The starting design was a minibinder of 91 residues, modelled with its third and fourth helices lying against a helical face of a bacterial ankyrin repeat domain-containing protein.

Target sequence: MATHPLHHAAARGDNELILYLVSQGADVSAVSRRGQTVADMANGPVQRILPFLSTVALLEGLGSQNNHNCVAC

Starting design: SSSIKLTGKQFAEAQVEIAKNDEKLKEVVKSKKAKKVFELYAKLGGKISAKNAAILLLDLAVQNGKIKPEEIEKLVEEIAKRFEELAKKNS

This is the structural model for those sequences.
């Protein structure tokens, strides 16, 4: 399981899917092989002009910390 | 500085209060999509800072076509202060 479904949903900014997956037991504290939190995926690369702001806010409230660790993703 | 965190219940109540006198935000908080997100978030025990609560509400307003994305940054501090005030009253 190289990538969690929650990381994919976060990278798309899909708030409804995120909340559904967490309601079904998805681990909001999961990290990718590169150490990226779920919130990092919603924040995106540092060159991103428009991050998924509401998705980052939601994930931080559920316990995923935005470490800005998605420089090249 | 200290950050006040709202429970999902406090967030849901505060956003209704904040939106009651703003037609742009009132329709955002009443939409079925927004209600579904807020209710599930509250059931999951989400806690949100006043700043992140403001961002969540304002970005939903952008998604609903009520404000432009560049307006978020101009409004976030004002709305966050209102969330913080309401959270203090209800805590």

On the binder's third helix, Val37, Leu40, Tyr41 and Leu44 surrounded the target's Leu19, while Lys33 rested against Glu16. Tyr41 also reached the target's Leu58, Gly61 and Leu62, and the loop residue Lys47 formed a backbone hydrogen bond with Gly61. On the fourth helix, Ile55 and Leu56 packed against the target's Leu53 and Leu58 respectively, Asn52 hydrogen-bonded to its Glu60, and Asp59 to its Ser54.

All structures and outcomes here were computed, not measured. Each round made replacements in the template, the best design up to that point, and was compared with it.

In round 1, isoleucine in place of Val37 and glutamate in place of Asp59 were predicted to leave binding about the same. Ile37 touched the target's Leu19, as valine had. Glu59 stayed against the target's Ser54 but lost the hydrogen bond, while the binder's Leu44 gained contact with Leu62. These small changes may have balanced out, and the template stood.

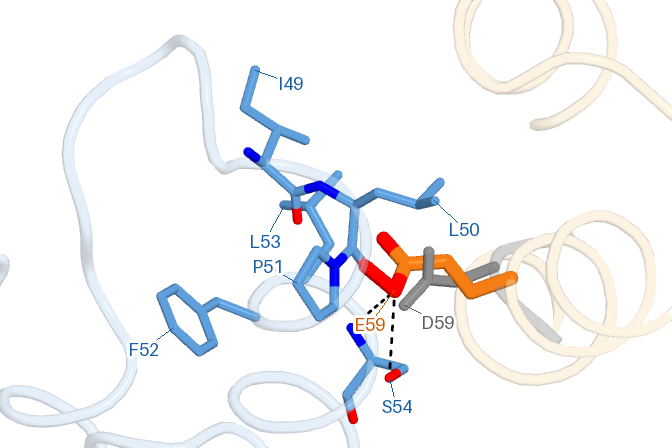
Glutamate in place of Asp59 near the target's Leu50, Leu53 and Ser54, with the old side chain gray, the new one orange and target residues blue. Only one of the repeated predictions is pictured each time, with dashes for its possible hydrogen bonds; the discussion ignores those that don't recur across predictions.

Round 2 paired glutamate in place of Asp59 with asparagine in place of Gln63, which seemed to hurt predicted binding. Glu59 now hydrogen-bonded to both the side chain and backbone of the target's Ser54, while the shorter Asn63 lost glutamine's faint touch on that serine. An extra hydrogen bond was no guarantee of improvement, and the pair was dropped.

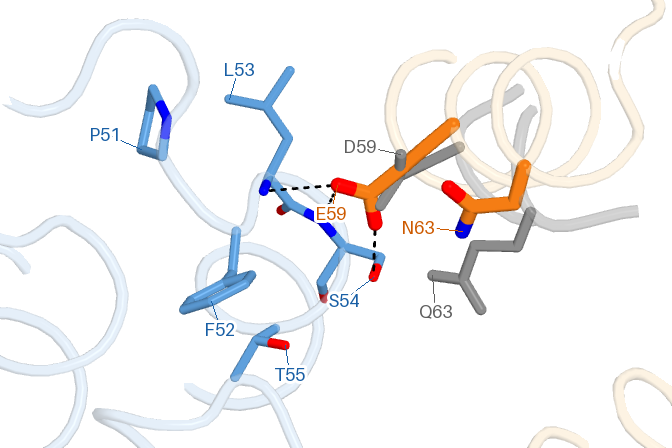
Glutamate in place of Asp59 and asparagine in place of Gln63, beside the target's Leu53, Ser54 and Thr55.

Round 3 put methionine in place of both Leu44 and Gln63, and modelled binding deteriorated sharply relative to the template. Leu44 had covered the target's Leu19, Val22 and Ser23, whereas Gln63 had only grazed Ser54. The variant could not be placed reliably on the target, and this round alone could not separate the two replacements.

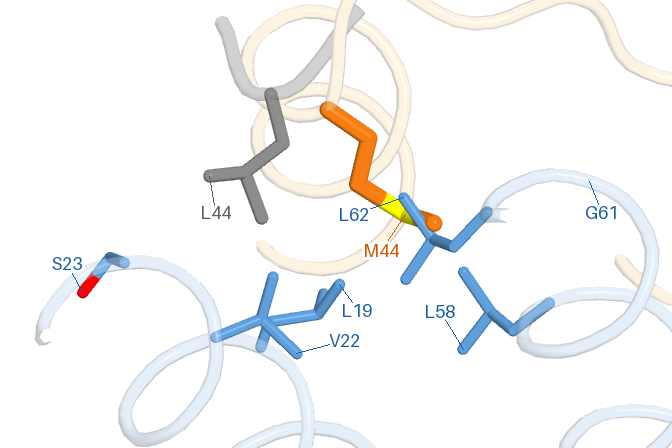
Methionine in place of Leu44 near the target's Leu19, Val22 and Ser23, with the variant laid onto the earlier design's pose.

With glutamate in place of Leu40 and threonine in place of Tyr41 in round 4, predicted affinity fell steeply, and no dependable binding mode emerged. Both original residues had packed on the target's Leu19. Putting a charge against that leucine while removing a broad aromatic ring probably stripped the hydrophobic patch of its cover.

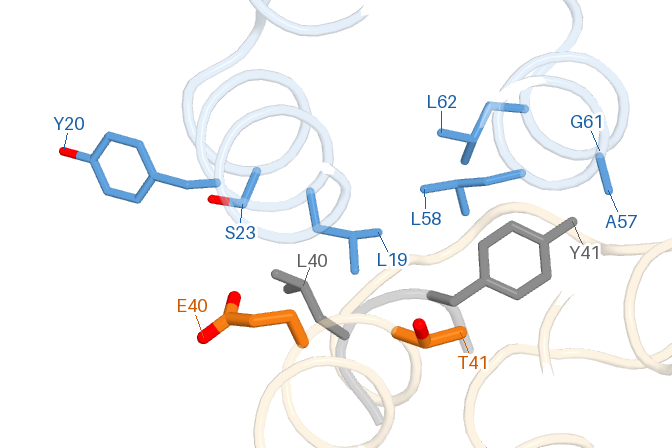
Glutamate in place of Leu40 and threonine in place of Tyr41, facing the target's Leu19, Leu58, Gly61 and Leu62.

In round 5, lysine in place of Gly46 and glutamate in place of Gln63 were predicted to make a poorer binder, whose position was uncertain. Gly46 had brushed the target's Gly61 and Leu62. Glycine allows turns that other residues resist, so lysine may have strained the loop, though the new charge at position 63 could also have mattered.

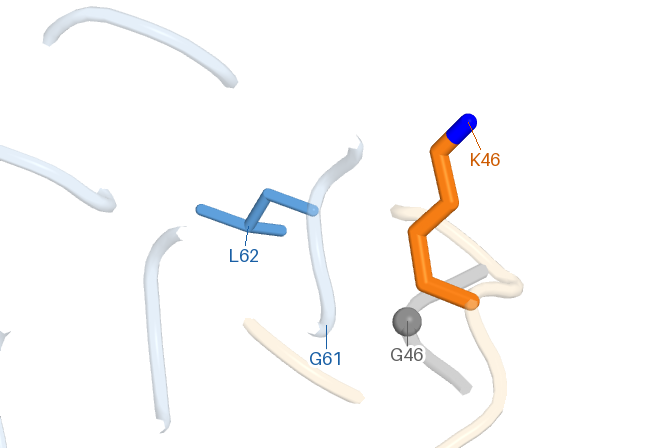
Lysine in place of Gly46, next to the target's Gly61 and Leu62.

Round 6 tested methionine in place of Leu44 alone, and it seemed not to matter for predicted binding. Met44 kept contact with the target's Val22 but not with Leu19 or Ser23, so a flexible nonpolar chain apparently sufficed. This suggested that the loss in round 3 came from methionine at position 63, or from the combination. The template was retained.

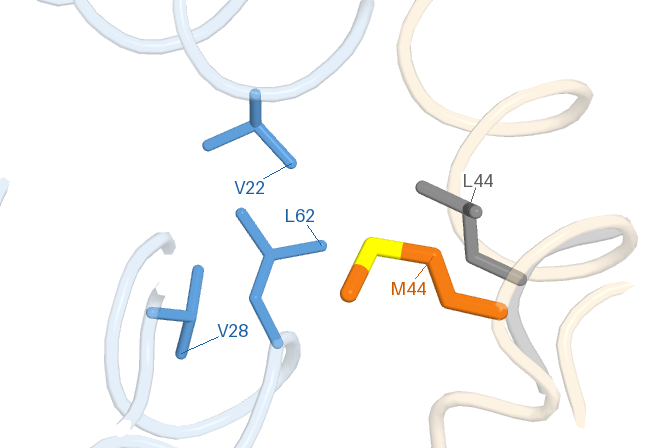
Methionine in place of Leu44 near the target's Val22 and Leu62, with the old binder laid onto the new pose.

For arginine in place of Leu44 in round 7, computed binding deteriorated greatly, and the model found no convincing fit. Since methionine had been tolerated, the likely problem was a bulky, charged group beside the target's Leu19 and Val22, which could offer it no compensating polar partner.

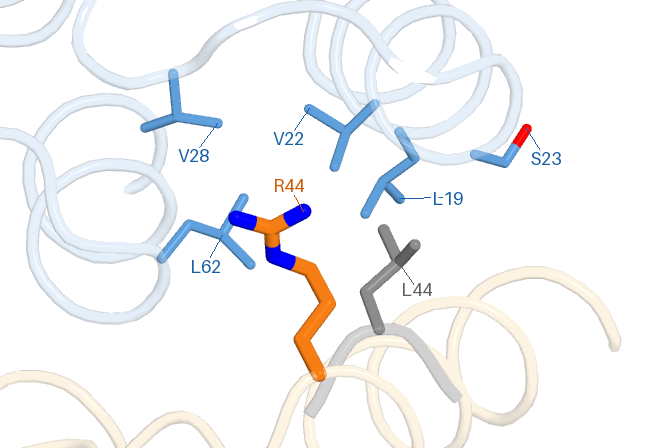
Arginine in place of Leu44, among the target's Leu19, Val22, Ser23 and Leu62.

Under round 8's arginine in place of Asn52 and glutamate in place of Asp59, expected affinity went far down, leaving no trustworthy pose. The binder's Asn52 had packed on the target's Ala57 and hydrogen-bonded to Glu60. Arginine might seem a natural partner for that glutamate, but may have been too long for the space. Glu59 had appeared in a neutral pair, which cast more suspicion on the arginine without isolating it.

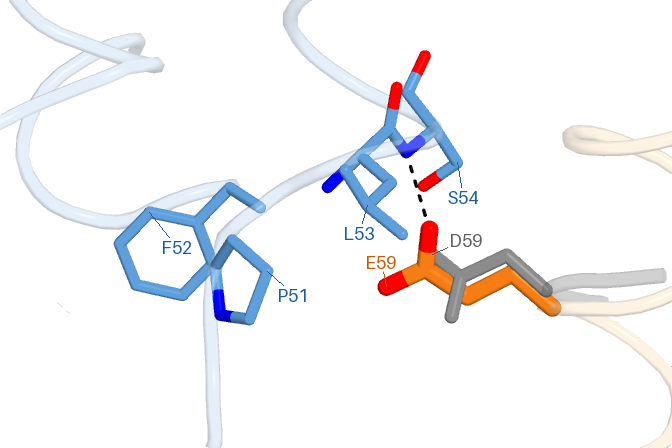
Glutamate in place of Asp59, beside the target's Pro51, Leu53 and Ser54.

In round 9, arginine in place of Tyr41 and valine in place of Ile55 were predicted to weaken the binder, and its placement became doubtful. Arginine brought charge to a spot ringed by the target's Leu19, Leu58 and Leu62, while valine offered less surface to its Leu53. Either could have loosened the nonpolar packing.

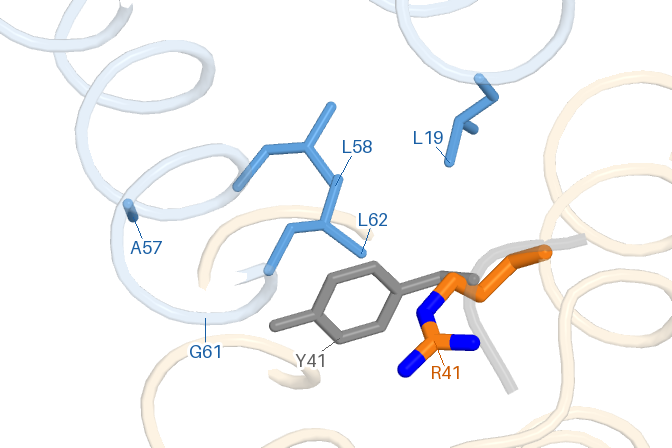
Arginine in place of Tyr41, facing the target's Leu19, Leu58, Gly61 and Leu62.

Round 10 combined aspartate in place of Asn52 with phenylalanine in place of Asp59, which seemed to hurt modelled binding badly. No reliable complex was obtained. Aspartate would set a negative charge beside the target's Glu60, and phenylalanine could not hydrogen-bond to Ser54, so both polar links were plausibly disrupted.

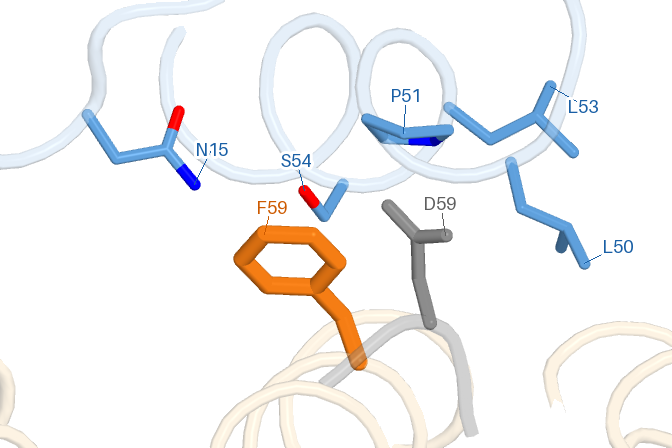
Phenylalanine in place of Asp59, near the target's Leu50, Leu53 and Ser54.

Round 11 introduced methionine in place of Leu40 and tyrosine in place of Asn52, and predicted binding again deteriorated heavily, with no settled pose. Methionine preserved the nonpolar character facing the target's Leu19, whereas tyrosine put a large ring where a small amide had met Ala57 and Glu60. Crowding there was a reasonable guess, but neither replacement was tested alone.

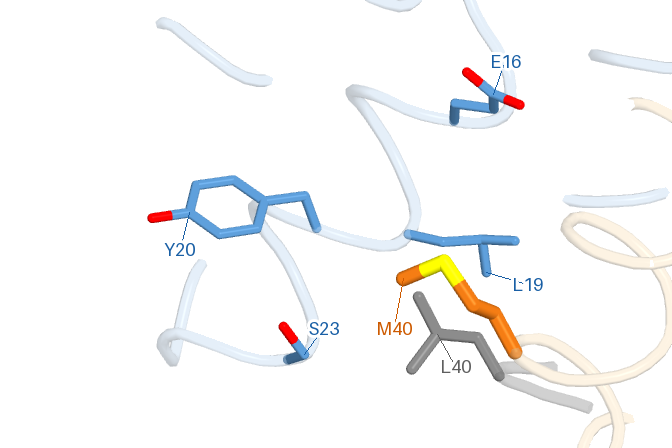
Methionine in place of Leu40, near the target's Glu16, Leu19 and Ser23.

Under threonine in place of Ile72 in round 12, predicted affinity rose substantially. Ile72, on the binder's fifth helix, had made no consistent contact with the target, but Thr72 packed against its Leu50. The smaller side chain may have let this helix settle closer, although one new contact hardly explained so large a gain. This design became the template.

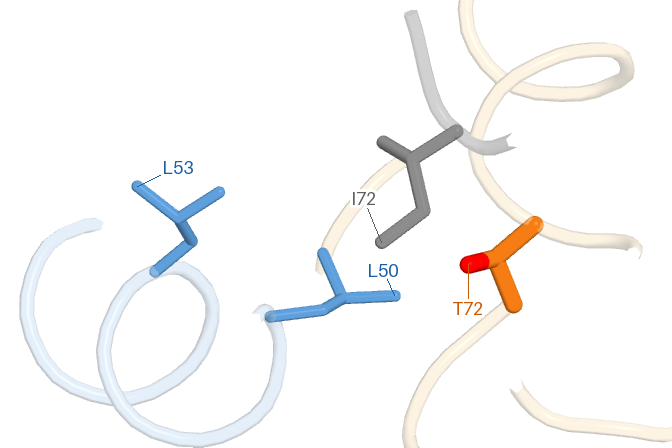
Threonine in place of Ile72, by the target's Leu50 and Leu53.

In round 13, arginine in place of Lys33 and phenylalanine in place of Leu40 were predicted to give a poorer binder than the new template. Arg33 only skimmed the target's Glu16, as lysine did in that template. Phe40 reached beyond Leu19 to Val22, Ser23 and Leu62, and the binder's Tyr41 gained a hydrogen bond to the backbone of the target's Leu58. These richer contacts did not account for the decline, and both replacements were discarded.

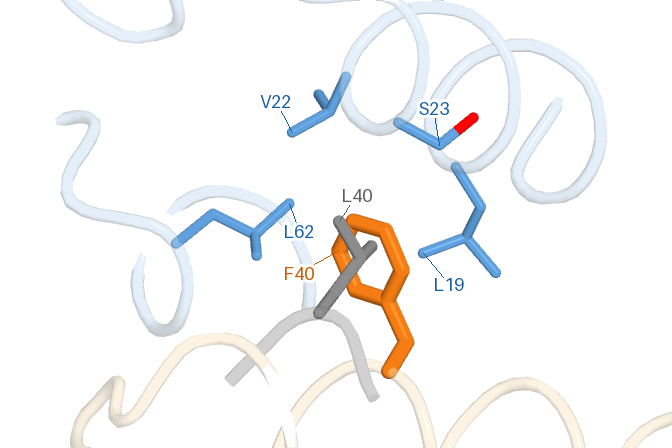
Phenylalanine in place of Leu40, against the target's Leu19, Val22, Ser23 and Leu62.

Round 14 tried tyrosine in place of Ile55, which seemed to hurt computed binding. In the template, isoleucine lay against the target's Leu53, Ser54 and Ala57, but tyrosine touched only Leu53. The flat ring probably fitted this stretch of helix less snugly than a compact aliphatic chain, so isoleucine stayed.

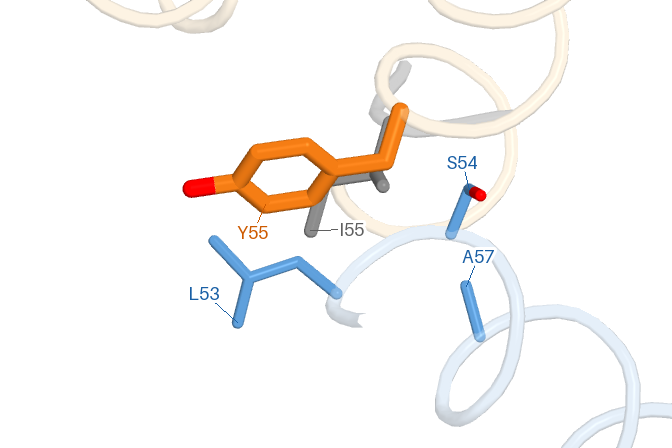
Tyrosine in place of Ile55, alongside the target's Leu53, Ser54 and Ala57.

Round 15 brought threonine in place of Val37 and phenylalanine in place of Tyr41, and predicted binding improved. Threonine, similar in shape to valine, kept the contact with the target's Leu19. Tyr41 had been touching Gly61 and Leu62 in the template, and Phe41 added Leu58. Shedding the hydroxyl may have suited these nonpolar surroundings, though the credit belonged to the pair. Both were carried into the template.

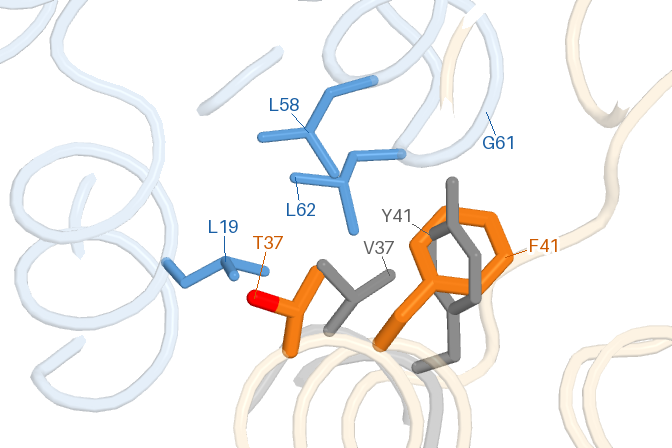
Threonine in place of Val37 and phenylalanine in place of Tyr41 by the target's Leu19, Leu58 and Leu62, with the old binder laid onto the new pose.

With leucine in place of Ile55 and isoleucine in place of Leu56 in round 16, modelled affinity went up. Leu55 retained the target's Leu53 and Ala57, and Ile56 retained Ala57 and Leu58. Both gave up Ser54, while the binder's Lys33 packed against Glu16 again. The swap changed only the branching of two side chains, perhaps seating the helix more comfortably, and both replacements were kept.

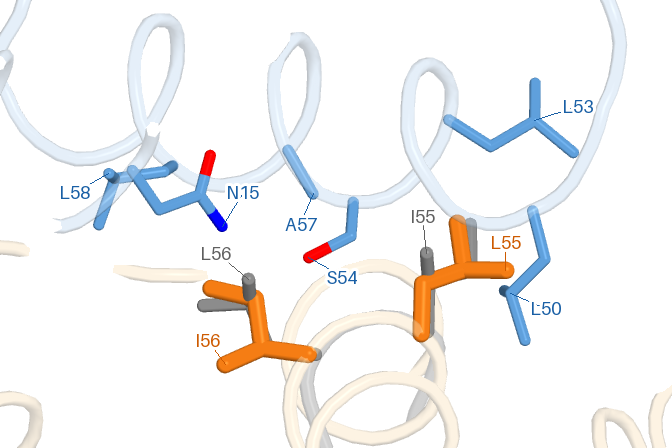
Leucine in place of Ile55 and isoleucine in place of Leu56, against the target's Leu53, Ala57 and Leu58.

That design was the best overall. It carried Thr37, Phe41, Leu55, Ile56 and Thr72, had a confidently modelled interface, and was predicted to bind far better than the starting design.

Final design: SSSIKLTGKQFAEAQVEIAKNDEKLKEVVKSKKAKKTFELFAKLGGKISAKNAALILLDLAVQNGKIKPEETEKLVEEIAKRFEELAKKNS

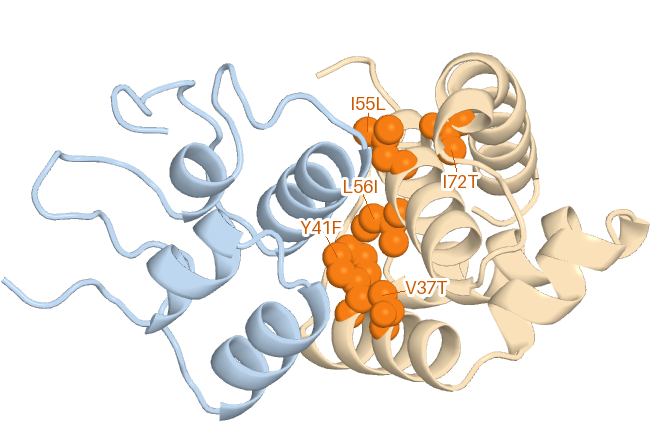
The whole final complex, with the target pale blue, the binder pale orange and side chains that differ from the start as orange spheres.

Taken together, the predictions favored close nonpolar cover for the target's exposed leucines. On the binder's third helix, that meant a compact residue at 37 and leucine at 40 against Leu19, phenylalanine at 41 against Leu58, Gly61 and Leu62, and leucine or methionine at 44 against Val22. On the fourth, it meant branched aliphatic chains at 55 and 56 over the target's Leu53, Ala57 and Leu58. Threonine at binder position 72, meeting Leu50, gave the only gain traceable to a single replacement.

Around this core, the predictions favored keeping the binder's Asn52 and Asp59 as short polar partners for the target's Glu60 and Ser54, along with the loop backbone bond to Gly61. They disfavored arginine at 44 and tyrosine at 55. Charges at 40 or 41, an aromatic ring at 40 or 59, and changes to Gly46, Asn52 or Gln63 also looked best avoided, although that evidence came only from paired replacements.